The binder covers a patch of its target where one face of a helix runs into a loop and then a strand. The target is a DUF4936 family protein from a Betaproteobacteria bacterium, and the binder is a nanobody.

Target sequence: MNYYVYYKLDPERLGELRPAIEALFKAVEREFGVRGRWMRRRDDPATYMEVYEGIADEAAFEAMLGREGAKLGLPRKVERFVSA

Starting nanobody: EVQLVESGGGLVQAGGFLRLSCELRGSTSINYGAAWFRQAPGKEREFVAGMNSVPYYAEFVKGRFTISRDNAKSTVYLQMSSLKPEDTAIYFCARSRIQNVIDKPEDADYWGRGTQVTVSS

Nothing here is measured: every structure and every effect on binding is a model's prediction. Residues are numbered sequentially along each chain, not by an antibody scheme.

At the start, the nanobody's CDR2 loop rests on target residues A70 and G73 to P75. Its CDR3 reaches from E62 and G66 on the target's helix across to P75 through V78.

Begin with binder residue A34 in CDR1, which has no stable contact with the target. What is the expected effect of A34V?

Result: It is expected to enhance binding greatly, and this design becomes the current lead. V34 makes no stable contact either, but binder N31 now lies against target G66 and hydrogen-bonds to the backbone of A63. The larger side chain may act indirectly, by positioning CDR1.

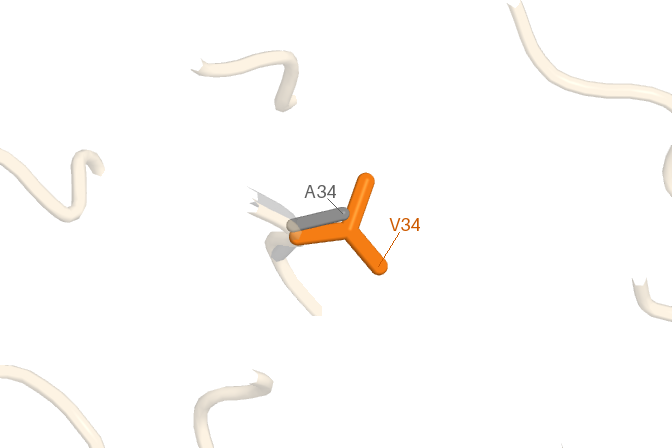
A34V, with the old side chain gray and the new one orange; target residues, blue in close-ups, are too distant to appear here. Throughout, dashed lines are the polar contacts of just the one model drawn; the description keeps to bonds found in a majority of the models.

Binder N100 in CDR3 rests on target V78 and hydrogen-bonds to its backbone. What is the net effect of N100D?

Result: A large net loss in predicted binding, with no reliable placement on the target. Aspartate has nearly the shape of asparagine, but it is charged and cannot donate a hydrogen bond, so the neutral amide probably matters.

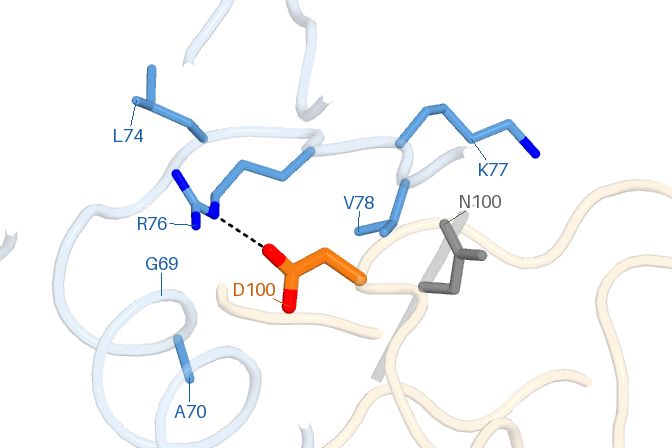
N100D, with target residues including R76, K77 and V78.

Binder N31 touches target G66 and bonds to the A63 backbone. Is binding preserved, improved or reduced following N31P?

Result: Roughly preserved, in the prediction, and the current lead stays. Proline keeps the G66 contact without the hydrogen bond, which suggests that this bond is dispensable.

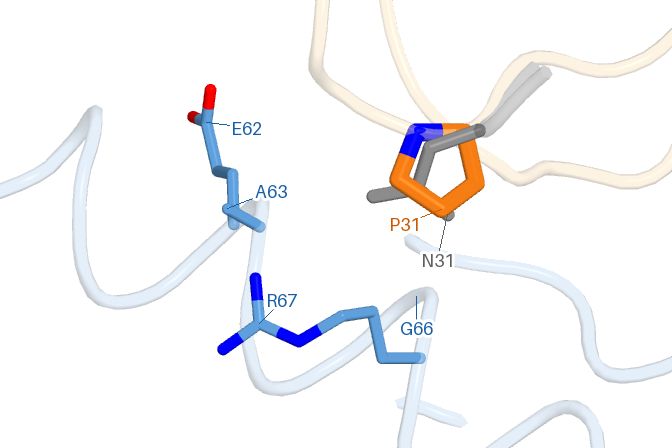
N31P beside target E62, A63, G66 and R67.

Binder N52 in CDR2 only grazes target L74, P75 and R76. Does N52A compromise binding, or not?

Result: No, predicted binding is about the same, and the replacement is not kept. A52 has no lasting contact, while binder V101 regains a backbone hydrogen bond to target R76 seen in the starting design. The asparagine seems to contribute little.

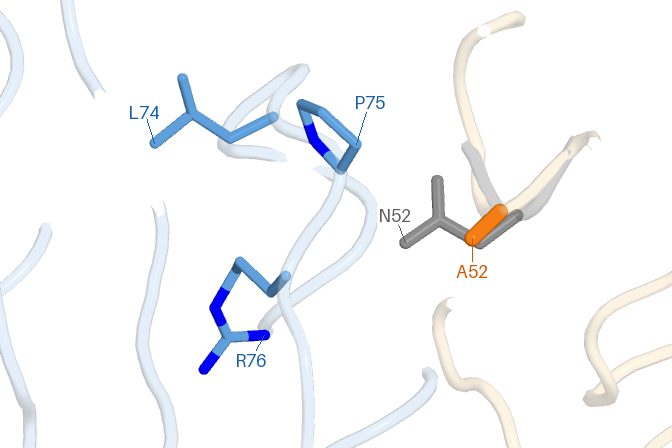
N52A beside target L74, P75 and R76.

Binder Q99 in CDR3 lies against target G66. Briefly, what does Q99K do to binding?

Result: It impairs predicted binding. K99 still meets G66, but binder S53 loses its hydrogen bond to the target's L74 backbone. A positive charge may be unwelcome on this stretch of helix, which also carries R67.

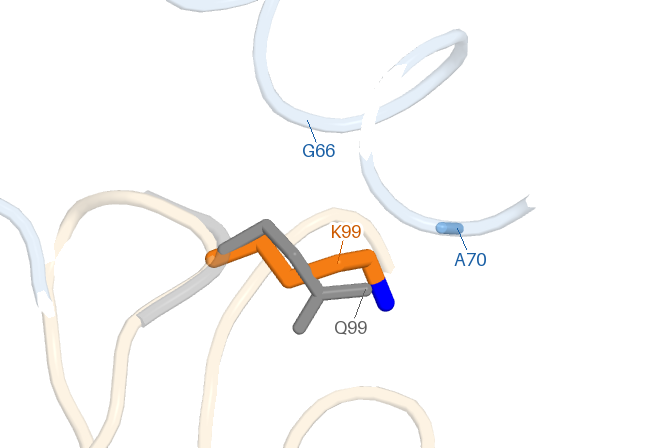
Q99K beside target G66 and A70.

Binder S53 in CDR2 sits against target A70 and bonds to the L74 backbone. What should we expect from S53L?

Result: It is expected to diminish binding sharply, and no convincing bound arrangement emerges. Leucine is probably too bulky for the space where the helix meets the loop.

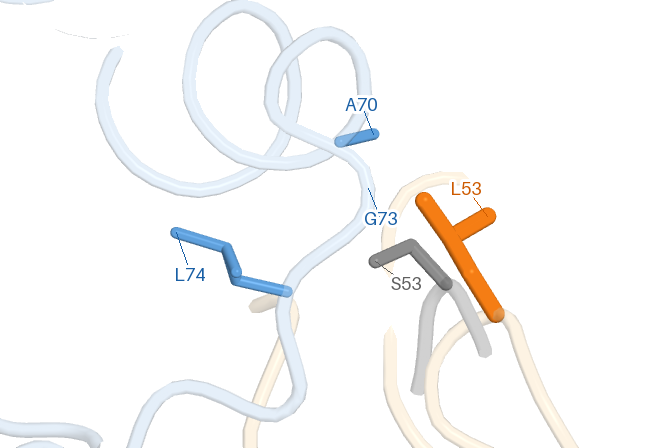
S53L beside target A70, G73 and L74.

Take that serine again, along with binder V101, which lies across target P75, R76 and K77. What is the net effect of S53P with V101I?

Result: A large predicted loss, with the nanobody's position left uncertain. Proline could distort CDR2, or isoleucine could crowd the target's loop; this trial cannot separate the two.

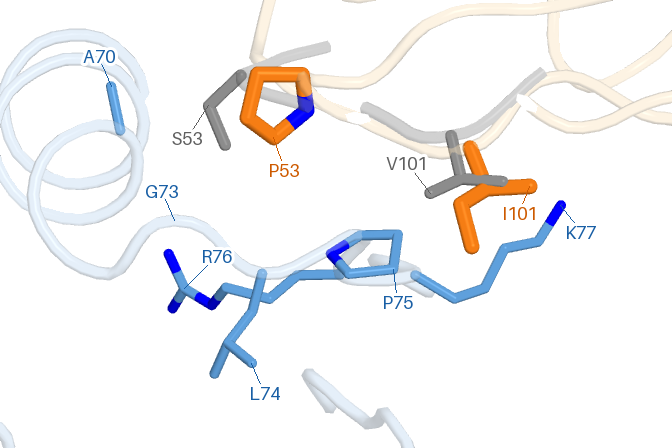
S53P and V101I, with target A70 and G73 through K77.

Return to binder N52, at the fringe of the target's loop, and binder Q99, on target G66. Do N52A and Q99M together preserve, improve or reduce binding?

Result: Predicted binding improves, and both replacements join A34V in the current lead. M99 rests on G66, A52 has no stable contact, and binder V101 bonds to the target's R76 backbone. N52A alone gives that bond without a gain, which points to methionine or to the combination. A flexible nonpolar chain plausibly suits the surface that a glycine leaves open.

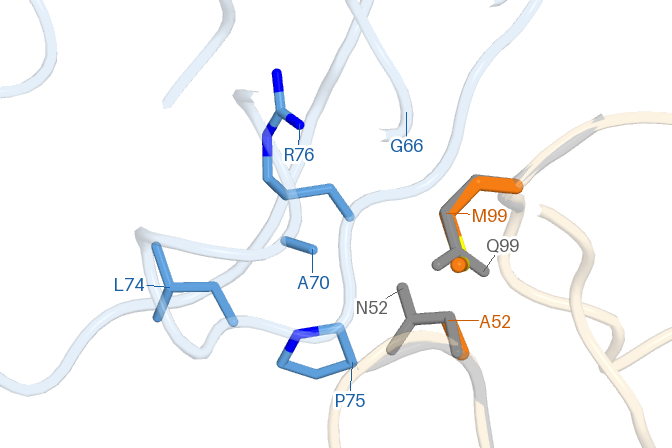
N52A and Q99M, with target G66, A70 and L74 through R76.

Binder N100 still holds target V78 by packing and a hydrogen bond to its backbone. Tell me whether N100Y compromises binding.

Result: Yes, severely, according to the model, which finds no dependable fit. An aromatic ring probably cannot reproduce the short amide's approach to the strand.

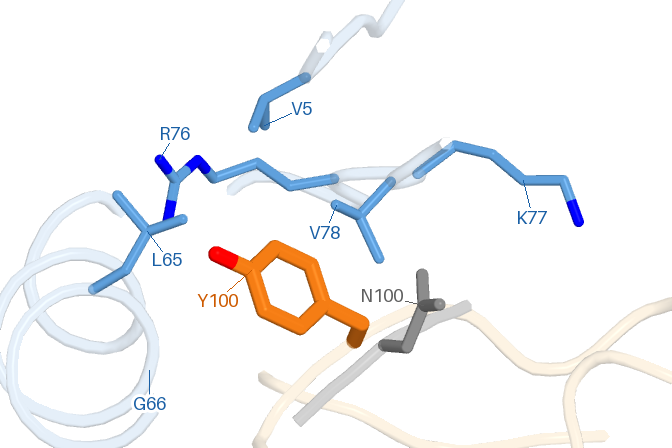
N100Y, with target residues including V5, L65 and V78.

And briefly, what about N100L, at the same contact with target V78?

Result: It greatly impairs predicted binding, and the complex is poorly defined. Leucine is close to asparagine in size but has no polar group, so filling the space appears insufficient.

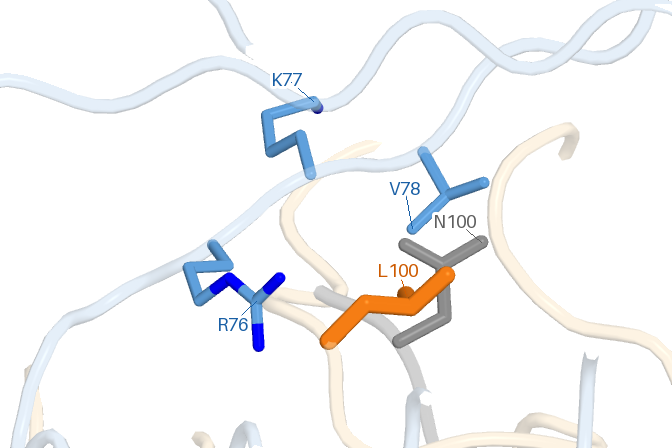
N100L beside target R76, K77 and V78.

In CDR3, binder I98 leans on target E62, and binder D107 forms a salt bridge with target K77. What is the expected effect of I98E with D107F?

Result: The pair is expected to diminish binding greatly, and yields no trustworthy placement. One replacement puts an acid beside an acid and the other removes a salt bridge, so either could be responsible.

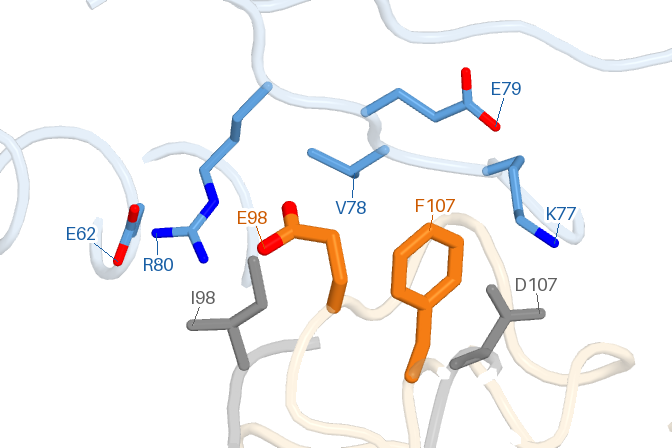
I98E and D107F laid onto the earlier design's pose, with target E62 and K77 through R80.

Binder D103 and D107 both form salt bridges with target K77. What is the net effect of D103Y with D107P?

Result: A large net loss in modelled binding, with no settled position on the target. Removing both partners of K77 is a likely cause, though proline may also bend CDR3.

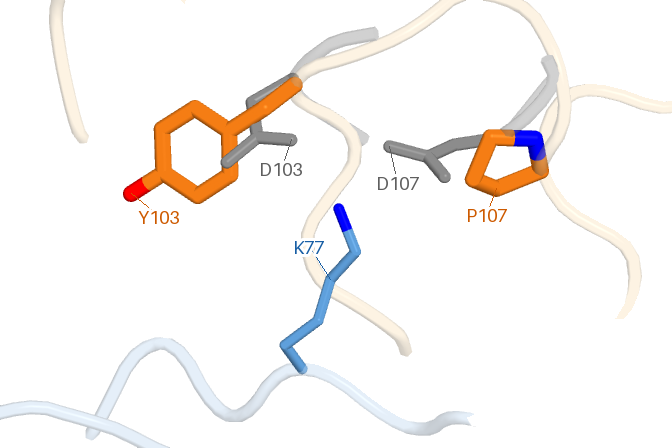
D103Y and D107P laid onto the earlier design's pose, with target K77.

Suppose binder N100, bonded to the target's V78 backbone, becomes tryptophan. Is binding preserved, improved or reduced following N100W?

Result: Much reduced, the model predicts. W100 presses against target E62 and V78, and binder K104 gains a salt bridge to target E79, but the hydrogen bond to V78 is gone. The added contacts apparently cannot make up for the amide's fit.

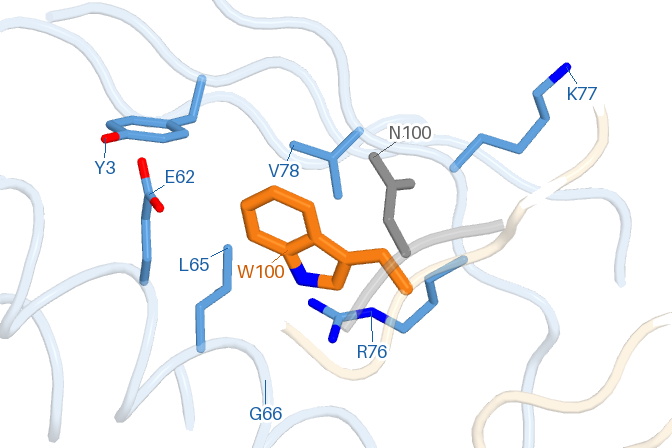
N100W, with target residues including E62, L65 and V78.

In the current lead, binder N31 touches target G66 while binder N100 holds target V78. Does N31E with N100R compromise binding, or not?

Result: Yes, predicted binding falls steeply, and no clear bound arrangement remains. The other replacements at position 100 cast suspicion on arginine, but its share is not isolated.

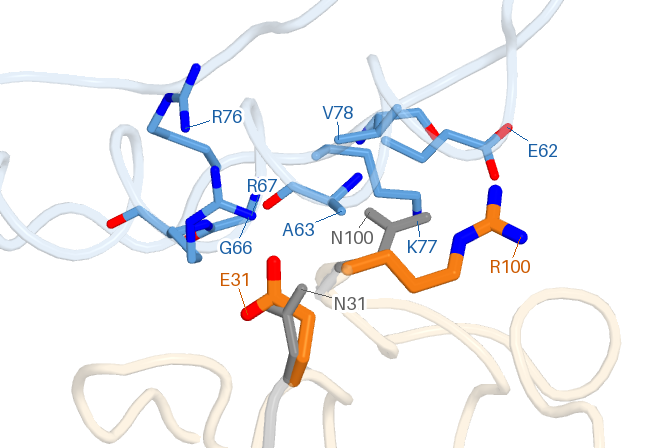
N31E and N100R laid onto the earlier design's pose, with target residues including A63, G66 and V78.

Binder V54 in CDR2 contacts target G73, L74 and P75. What does V54A do to binding?

Result: It improves predicted binding and is carried into the current lead. A54 touches only L74, and binder S53 loses its hydrogen bond to that residue's backbone. The contacts do not explain the gain, though a smaller side chain may let the loops settle more comfortably.

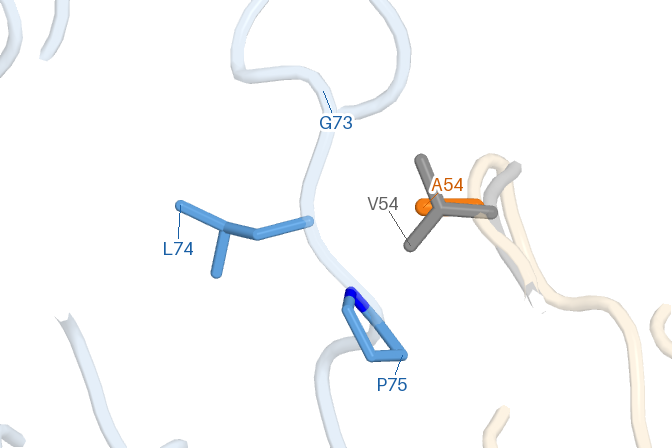
V54A beside target G73, L74 and P75.

Binder A54 now rests on target L74, and binder N100 keeps its bond to target V78. What should we expect from A54M with N100E?

Result: Binding is expected to diminish greatly. M54 meets target G73, while E100 touches V78 and forms a salt bridge with target R80, but lacks the bond to the backbone. Binder S53 shifts from target A70 to G73, binder M99 picks up A70, and binder N31 loses its helix contacts. Either replacement could drive this rearrangement.

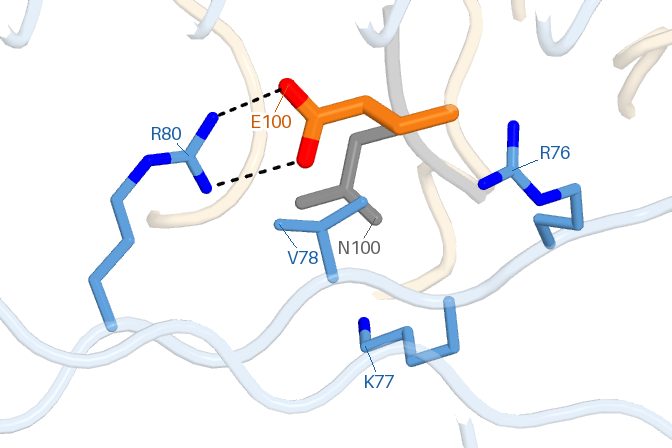
N100E beside target R76, K77, V78 and R80.

Binder V101 covers target P75 through K77 and bonds backbone to backbone with R76, while binder D107 pairs with K77. What is the net effect of V101Q with D107L?

Result: A large predicted loss, with no reliable picture of the complex. Poorer nonpolar packing, the missing salt bridge or both may account for it.

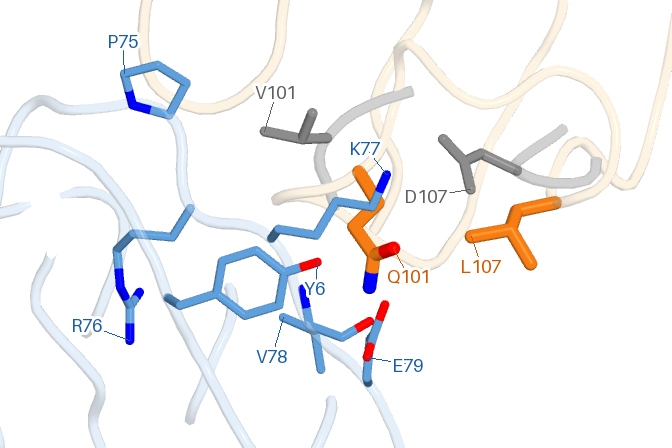
V101Q and D107L laid onto the earlier design's pose, with target Y6 and P75 through E79.

The best design overall carries A34V, N52A, V54A and Q99M. It is predicted to bind far better than the starting nanobody, and its interface is modelled with confidence.

Final sequence: EVQLVESGGGLVQAGGFLRLSCELRGSTSINYGVAWFRQAPGKEREFVAGMASAPYYAEFVKGRFTISRDNAKSTVYLQMSSLKPEDTAIYFCARSRIMNVIDKPEDADYWGRGTQVTVSS

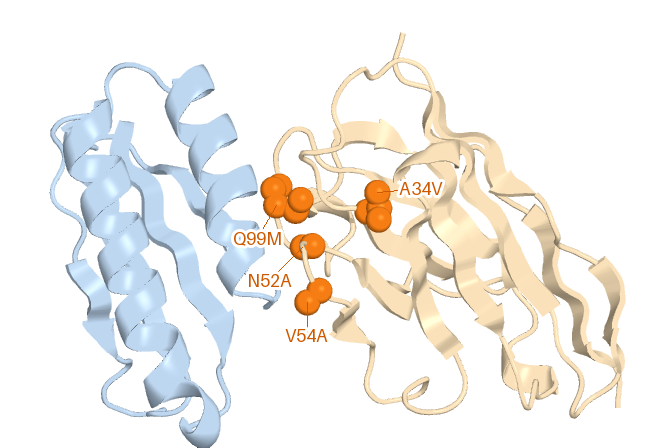
The whole final complex, with the target pale blue, the binder pale orange and the side chains that differ from the start as orange spheres.

So what does this target want from a binder? The predictions most clearly favor asparagine at binder position 100, hydrogen-bonded to the backbone of target V78; acidic, aliphatic and aromatic substitutes all fare far worse. They also favor keeping binder I98 on target E62, V101 along target P75 to K77, and the acids D103 and D107 beside target K77, although that evidence comes only from paired replacements.

Around this core, the predictions favor small side chains at binder positions 53 and 54, methionine over lysine at 99, and valine at 34, away from the contact surface. Positions 31 and 52 tolerate the single replacements tried. What they discourage is bulk at 53, stripping the acids from around target K77, and giving up the amide at 100, even when new contacts appear in exchange.